Reshaping a minibinder against a YtxH domain-containing protein

The helices of this YtxH domain-containing protein pose a mixed chemical problem. One stretch is rich in small and aliphatic side chains, while another sets leucines and isoleucines among charges. A binder has to cover the greasy surface while accommodating the charged groups beside it.

The target sequence was: MSVNEWVALSVGVTTLVGAAAMGVRHLVKHYLAELKPNGGSSIKDKVKDIDSKVDKLESRIDEIYRLLLEKK

The starting design, a helical minibinder of 89 residues, was: MFKRIKKFILKFLKKIRKFIAKTSKSSGAKKVAKKLDKEIKKTYKKIKGSDDDEDDDAYGALKLAEMFIDLLRKLVKILIKALKKAKKS

Co-folded model of the target and the binder:
């Protein structure tokens, strides 16, 4: 199995996923929450849920990078 | 807003599928790539078939964002599992 393919796939997908997650966090916090300042609790709850999911995703992305660096 | 976010997500999913296919040529990498692609395809179809039927456009956009994040979490989970397997053997 090619080590370069594993590294390229893992780094590439993780980087794209990280960038998308940061984009989603920015979108949710900047635009969607502010569009409805008196929005119902369901909007605030959804924003909170998404932000929490992004935090957990960032931790898992860090785990991927650690696993890749430890391979040496 | 719903339409813009939907369009962005669908474009991103196309790009990542393309990257995965381009990068996975060995049989081992193809196996992981197939798992990733299967999940991406499922979400792509769900999002593409979705319509903004919410009274509040912002809530509809949040639902799209959540579906997208849930997919990203699944992809990372697949990668972590595969990496741990590779290190263990």
């Amino acid at each position: 199995m090619s080590v370069n393919e594993w590294v390229a796939l893992s780094v590439g997908v993780t980087t794209l996923v990280g960038a998308a997650a940061m984009g989603v966090r920015h979108l949710v916090k900047h635009y969607l929450a502010e569009l409805k300042p008196n929005g119902g609790s369901s909007i605030k709850d959804k924003v909170k849920d998404i932000d929490s999911k992004v935090d957990k995703l960032e931790s898992r992305i860090d785990e991927i990078y650690r696993l890749l660096l430890e391979k040496k | 807003m719903f339409k813009r976010i939907k369009k962005f997500i669908l474009k991103f999913l196309k790009k990542i599928r393309k990257f995965i296919a381009k990068t996975s040529k060995s049989s081992g990498a193809k196996k992981v790539a197939k798992k990733l692609d299967k999940e991406i395809k499922k979400t792509y179809k769900k999002i593409k078939g979705s319509d903004d039927d919410e009274d509040d456009d912002a809530y509809g956009a949040l639902k799209l964002a959540e579906m997208f994040i849930d997919l990203l979490r699944k992809l990372v989970k697949i990668l972590i599992k595969a990496l741990k397997k590779a290190k263990k053997s």

Structures and outcomes alike came from computation, with nothing measured in an assay. Each variant was built on the working design, the best so far, and compared with it. Changes always refer to binder residues.

For predicted binding, I16V, Y59M and K87V together were neutral. In the binder's fourth helix, M59 touched target S42 and I43, where tyrosine had touched S42 and K46. The valines barely reached target L16 and L67, and the binder's salt bridge from K87 to target E70 disappeared, suggesting that this pair was dispensable.

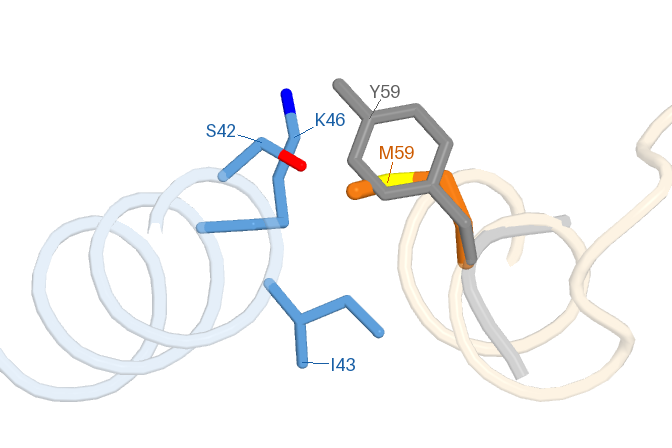
Y59M beside target S42, I43 and K46, with the old side chain gray, the new one orange and target residues blue. The close-ups each come from a single predicted structure, whose polar contacts are dashed; the text follows the consensus of the predictions, so the two can differ.

Swapped into the working design, I20V and Y59M did not alter predicted binding. One carbon shorter, the binder's first-helix V20 kept target L9 but lost V13. The flexible methionine reached target S42, I43 and K46, with no net benefit in this pairing.

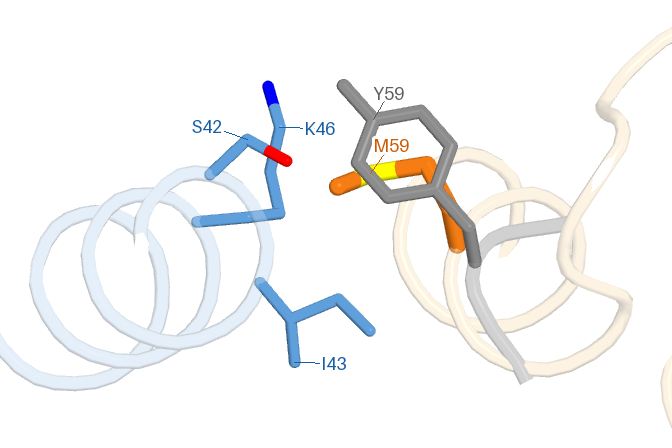
Y59M with target S42, I43 and K46.

In the Y59M and D70N variant, modelled recognition of the target was intact. Methionine made the same contacts again. In the same helix, N70 replaced a salt bridge to target K53 with a hydrogen bond, so a neutral polar partner seemed adequate for that lysine.

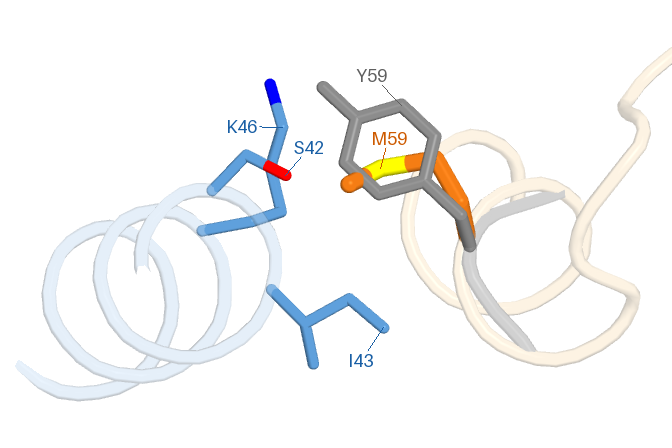
Y59M near target S42, I43 and K46.

With K25Y, Y59L and L79E, the binder was predicted to rank alongside the working design. Loop residue Y25 traded a backbone hydrogen bond to target E5 for contact with L9, and L59 touched only target I43. Fourth-helix E79 stayed against target V13 and I64, losing S10 but hydrogen bonding to T14, which may have offset the cost of placing a charge there.

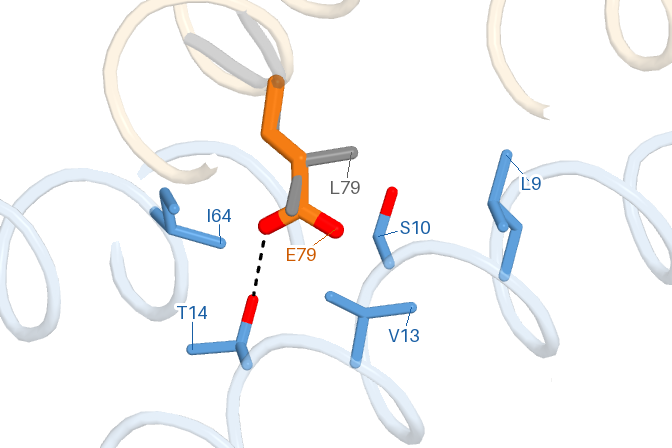
L79E among target L9, S10, V13, T14 and I64.

For computed binding, L62A and V76A were neutral. The binder's fourth-helix L62 had nestled among target V28, L32, I43, K46, V47 and I50, whereas alanine kept only K46. Further along, A76 retained target R60 but lost L57 and I64. The contacts did not explain why shedding so much packing was tolerated.

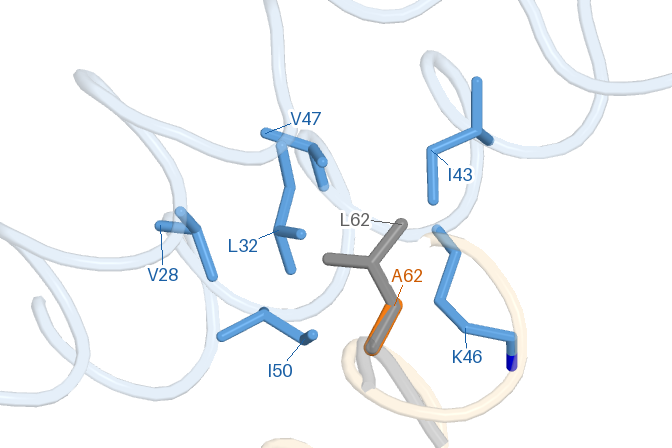
L62A with target V28, L32, I43, K46, V47 and I50.

Introduced together, A33G, L62A and V76A left predicted binding unaltered. Second-helix position 33, previously without a steady contact, now grazed target L9. The two alanines again kept only target K46 and R60, reinforcing the idea that a well-surrounded side chain need not be essential.

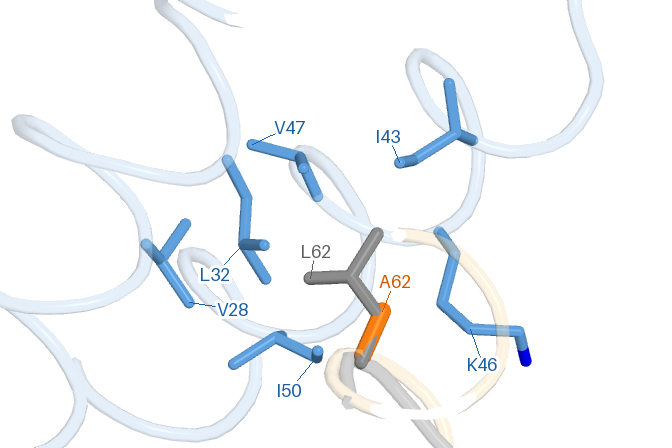
L62A amid target V28, L32, I43, K46, V47 and I50.

In the I5E and A58V variant, predicted recognition held steady. The new first-helix glutamate still lay against target L27 and added a hydrogen bond to Y31. In the fourth helix, alanine had only brushed target L32 and L35, while valine packed against L35 and I43. Losses elsewhere, including binder I69 against target V24, may have balanced these gains.

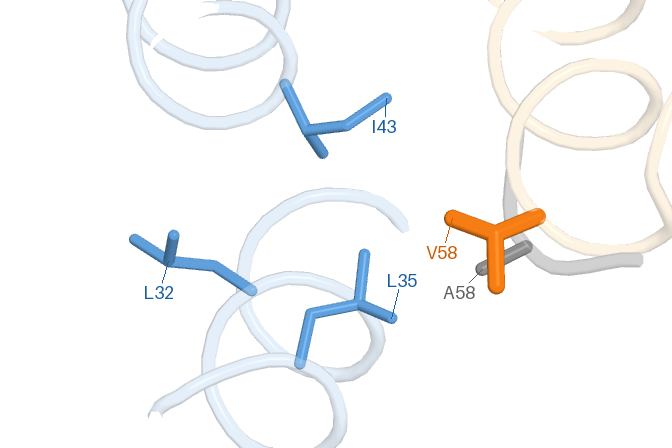
A58V beside target L32, L35 and I43.

With F19K, S26Y and F68Q, the binder likely ranked level with the working design in the predictions. First-helix K19 kept target G12 and L16, presumably through its hydrocarbon stem, but lost V13. Loop residue Y26 gave up hydrogen bonds to target E5, and fourth-helix Q68 largely withdrew from target A20 and V24. New contacts from binder F8 to target G23 and L27 perhaps compensated.

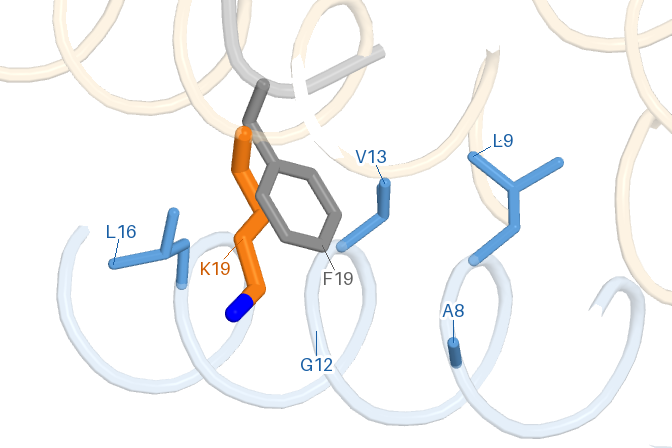
F19K along target A8, L9, G12, V13 and L16.

For predicted binding, M1S, F12A and L83I were beneficial, and this variant became the working design. The binder's terminal serine barely met target Y31, where methionine had covered Y31 and L32. First-helix A12 lost target L16 and only grazed A20, while fourth-helix I83 kept target I64, L67 and L68 but lost W6. Meanwhile, binder R4 engaged target Y31 and binder F8 reached target A20. Removing bulk may have let the first helix settle differently, though no single change could be credited.

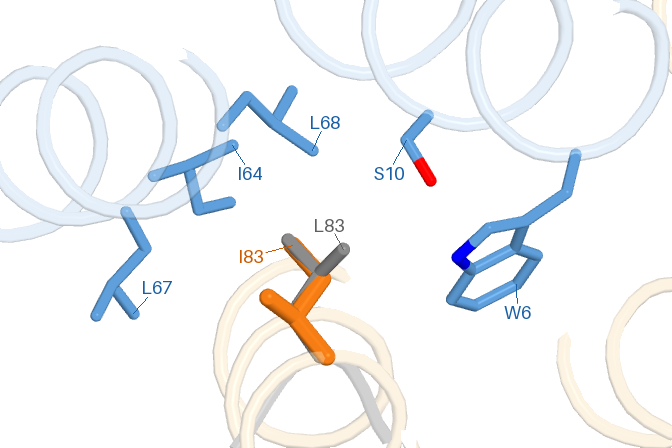
L83I with target W6, S10, I64, L67 and L68.

Placed in the new working design, S24E, F68M and L72Y severely impaired predicted binding. Loop residue S24 had brushed target E5. In the fourth helix, F68 had covered target A20 and V24, and L72 had sat among target V17, A20, A21 and L57. The variant could not be placed reliably, so its contacts were unknown. Crowding by tyrosine and repulsion between glutamates were both possible causes.

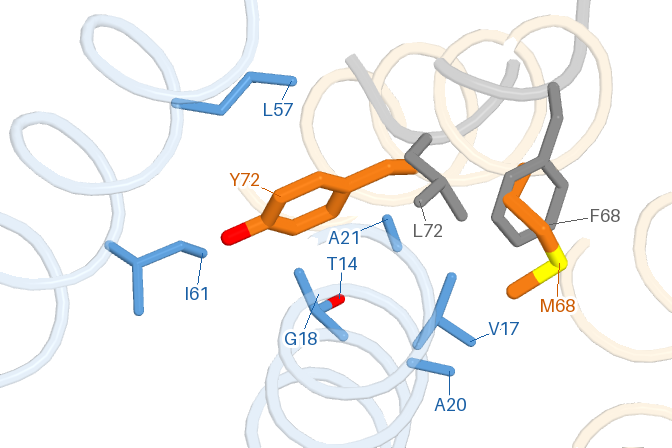
L72Y and F68M with target T14, V17, G18, A20, A21, L57 and I61.

In the T23N and Y59M variant, modelled recognition was better, and both changes were carried forward. Loop residue N23 kept target L9 but released A8, and the neighboring binder S24 gained a backbone hydrogen bond to target E5. Methionine spanned target S42, I43 and K46, where tyrosine had by then touched only I43. Since Y59M had appeared in neutral variants, the gain may have depended on the asparagine or the altered background.

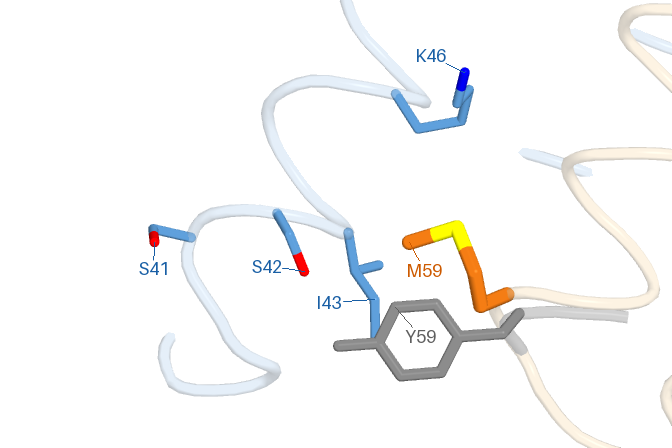
Y59M beside target S41, S42, I43 and K46.

With A29V and A65L, the binder's expected rank matched that of the working design. Second-helix V29 met target E5 and W6, just as alanine had. Fourth-helix A65 had skimmed target V24, V28 and I50, whereas leucine packed against V24 and L27. Binder F8 lost target A20 and V24, so the extra bulk may merely have redistributed the packing.

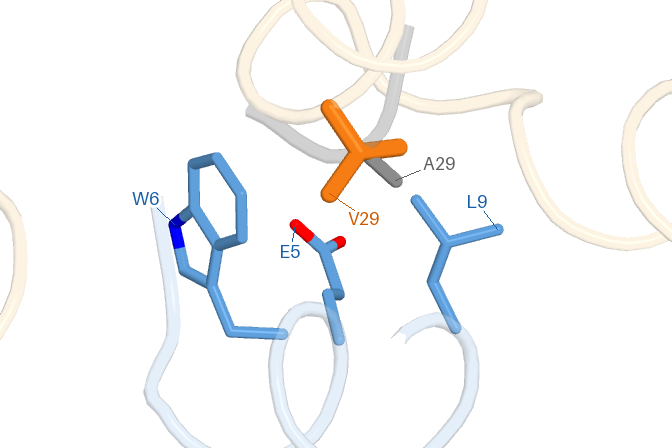
A29V next to target E5, W6 and L9.

For computed binding, E66D and R73I, both in the fourth helix, were neutral. The shorter D66 preserved salt bridges to target K46 and K53 and no longer approached target D49. I73 kept target L57 and removed a positive charge near K53. Easing these apparent repulsions brought no net gain.

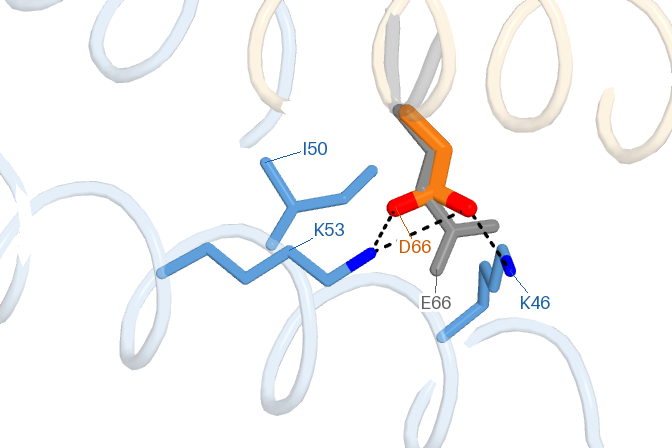
E66D with target K46, I50 and K53.

Swapped in together, A65L, D70N and L72Q impaired predicted binding. L65 again met target V24 and L27, and N70 hydrogen bonded to target K53. Q72 stayed against target V17, A20 and L57 and hydrogen bonded to the backbone of A21. The other two changes had appeared in neutral variants, casting suspicion on glutamine, whose amide would be costly to strip of water in this nonpolar patch.

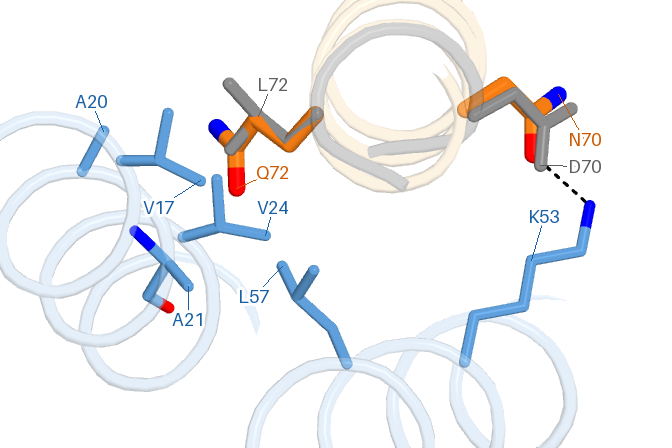
L72Q and D70N among target V17, A20, A21, V24, K53 and L57.

In the R4F, S24Q and I80N variant, predicted recognition was intact. First-helix F4 touched target L27 instead of Y31, and Q24 preserved the loop's hydrogen bond to target E5, as a backbone interaction allows. Fourth-helix N80 lost target E63 but kept R60 and I64, a partly charged setting that could plausibly accommodate an amide.

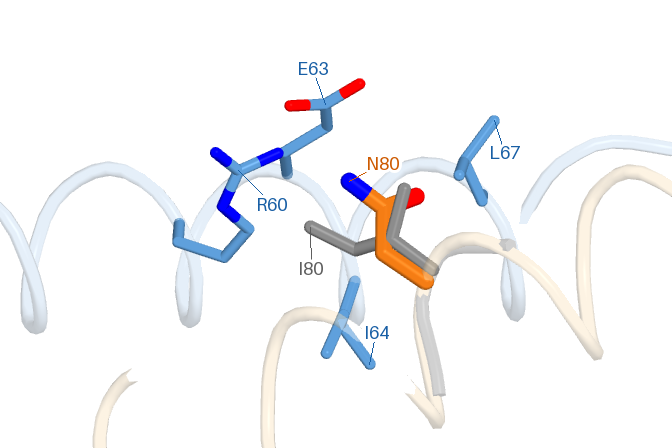
I80N with target R60, E63, I64 and L67.

With L62I, A65G and L72Y, the binder was predicted to rank far below the working design. I62 kept target I43 and K46 and gained L32, but lost V28, V47 and I50. G65 only grazed target V24. Y72 lost target A20 and extended to G18 and I61, while binder F19 and N23 both lost target L9. The large ring, shared with the earlier steep decline, may have forced the helices out of register, although glycine could also have loosened the binder's helix.

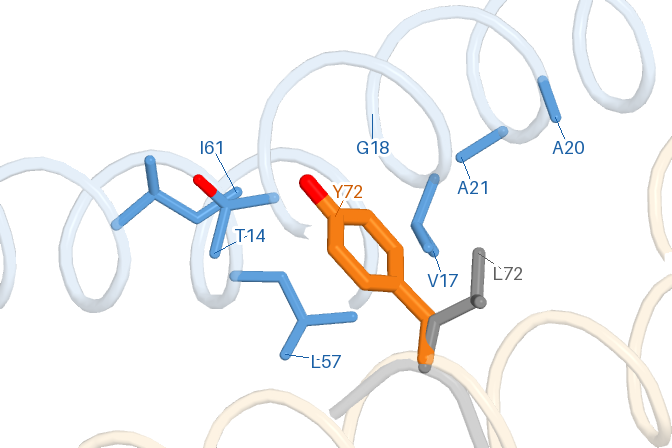
L72Y against target T14, V17, G18, A20, A21, L57 and I61.

For modelled binding, A65P and F68Y were detrimental. Y68 covered target A20 and V24 as phenylalanine had, and P65 packed against target V28. Nearby, binder L62 lost target I43, and binder E66 lost its packing with target I50 and K53. Proline lacks the backbone hydrogen a helix needs and may have distorted this stretch, though the added hydroxyl could not be excluded.

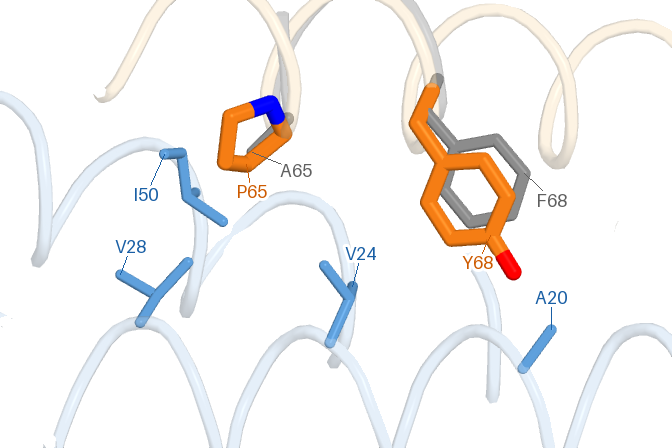
F68Y and A65P with target A20, V24, V28 and I50.

The best design overall carried M1S, F12A, T23N, Y59M and L83I. It had a confidently modelled interface and was predicted to bind far better than the start.

Its sequence was: SFKRIKKFILKALKKIRKFIAKNSKSSGAKKVAKKLDKEIKKTYKKIKGSDDDEDDDAMGALKLAEMFIDLLRKLVKILIKAIKKAKKS

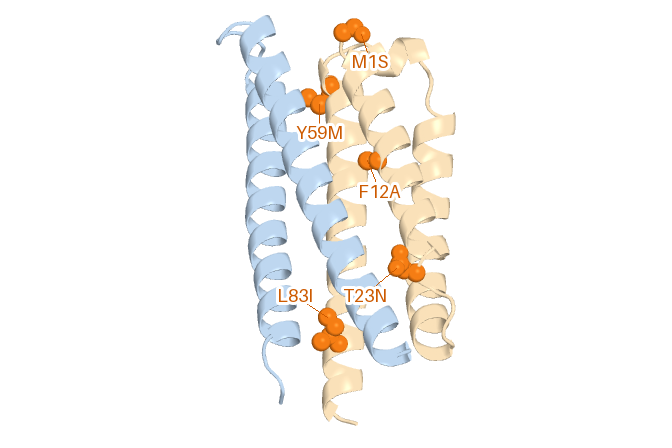
The final complex, with the target pale blue, the binder pale orange and side chains that differ from the start as orange spheres.

The predictions favored a long nonpolar face on the binder's fourth helix, including I69, L72, L79 and I83. Leucine at 72, against target V17, A20, A21 and L57, appeared the most important to keep, since every variant with tyrosine or glutamine there fared worse, though neither was tried alone. Acidic or polar groups at binder 66 and 70 suited target K46 and K53, and the loop backbone at 24 to 26 held target E5. Binder F8 and F19 covered the target's aliphatic stretch.

The predictions also favored, as sets, small residues at binder 1 and 12 with isoleucine at 83, and asparagine at 23 with methionine at 59. They argued against bulk or polarity at 72 and, less certainly, against glycine or proline at 65. Simply adding contacts was not enough to improve predicted binding.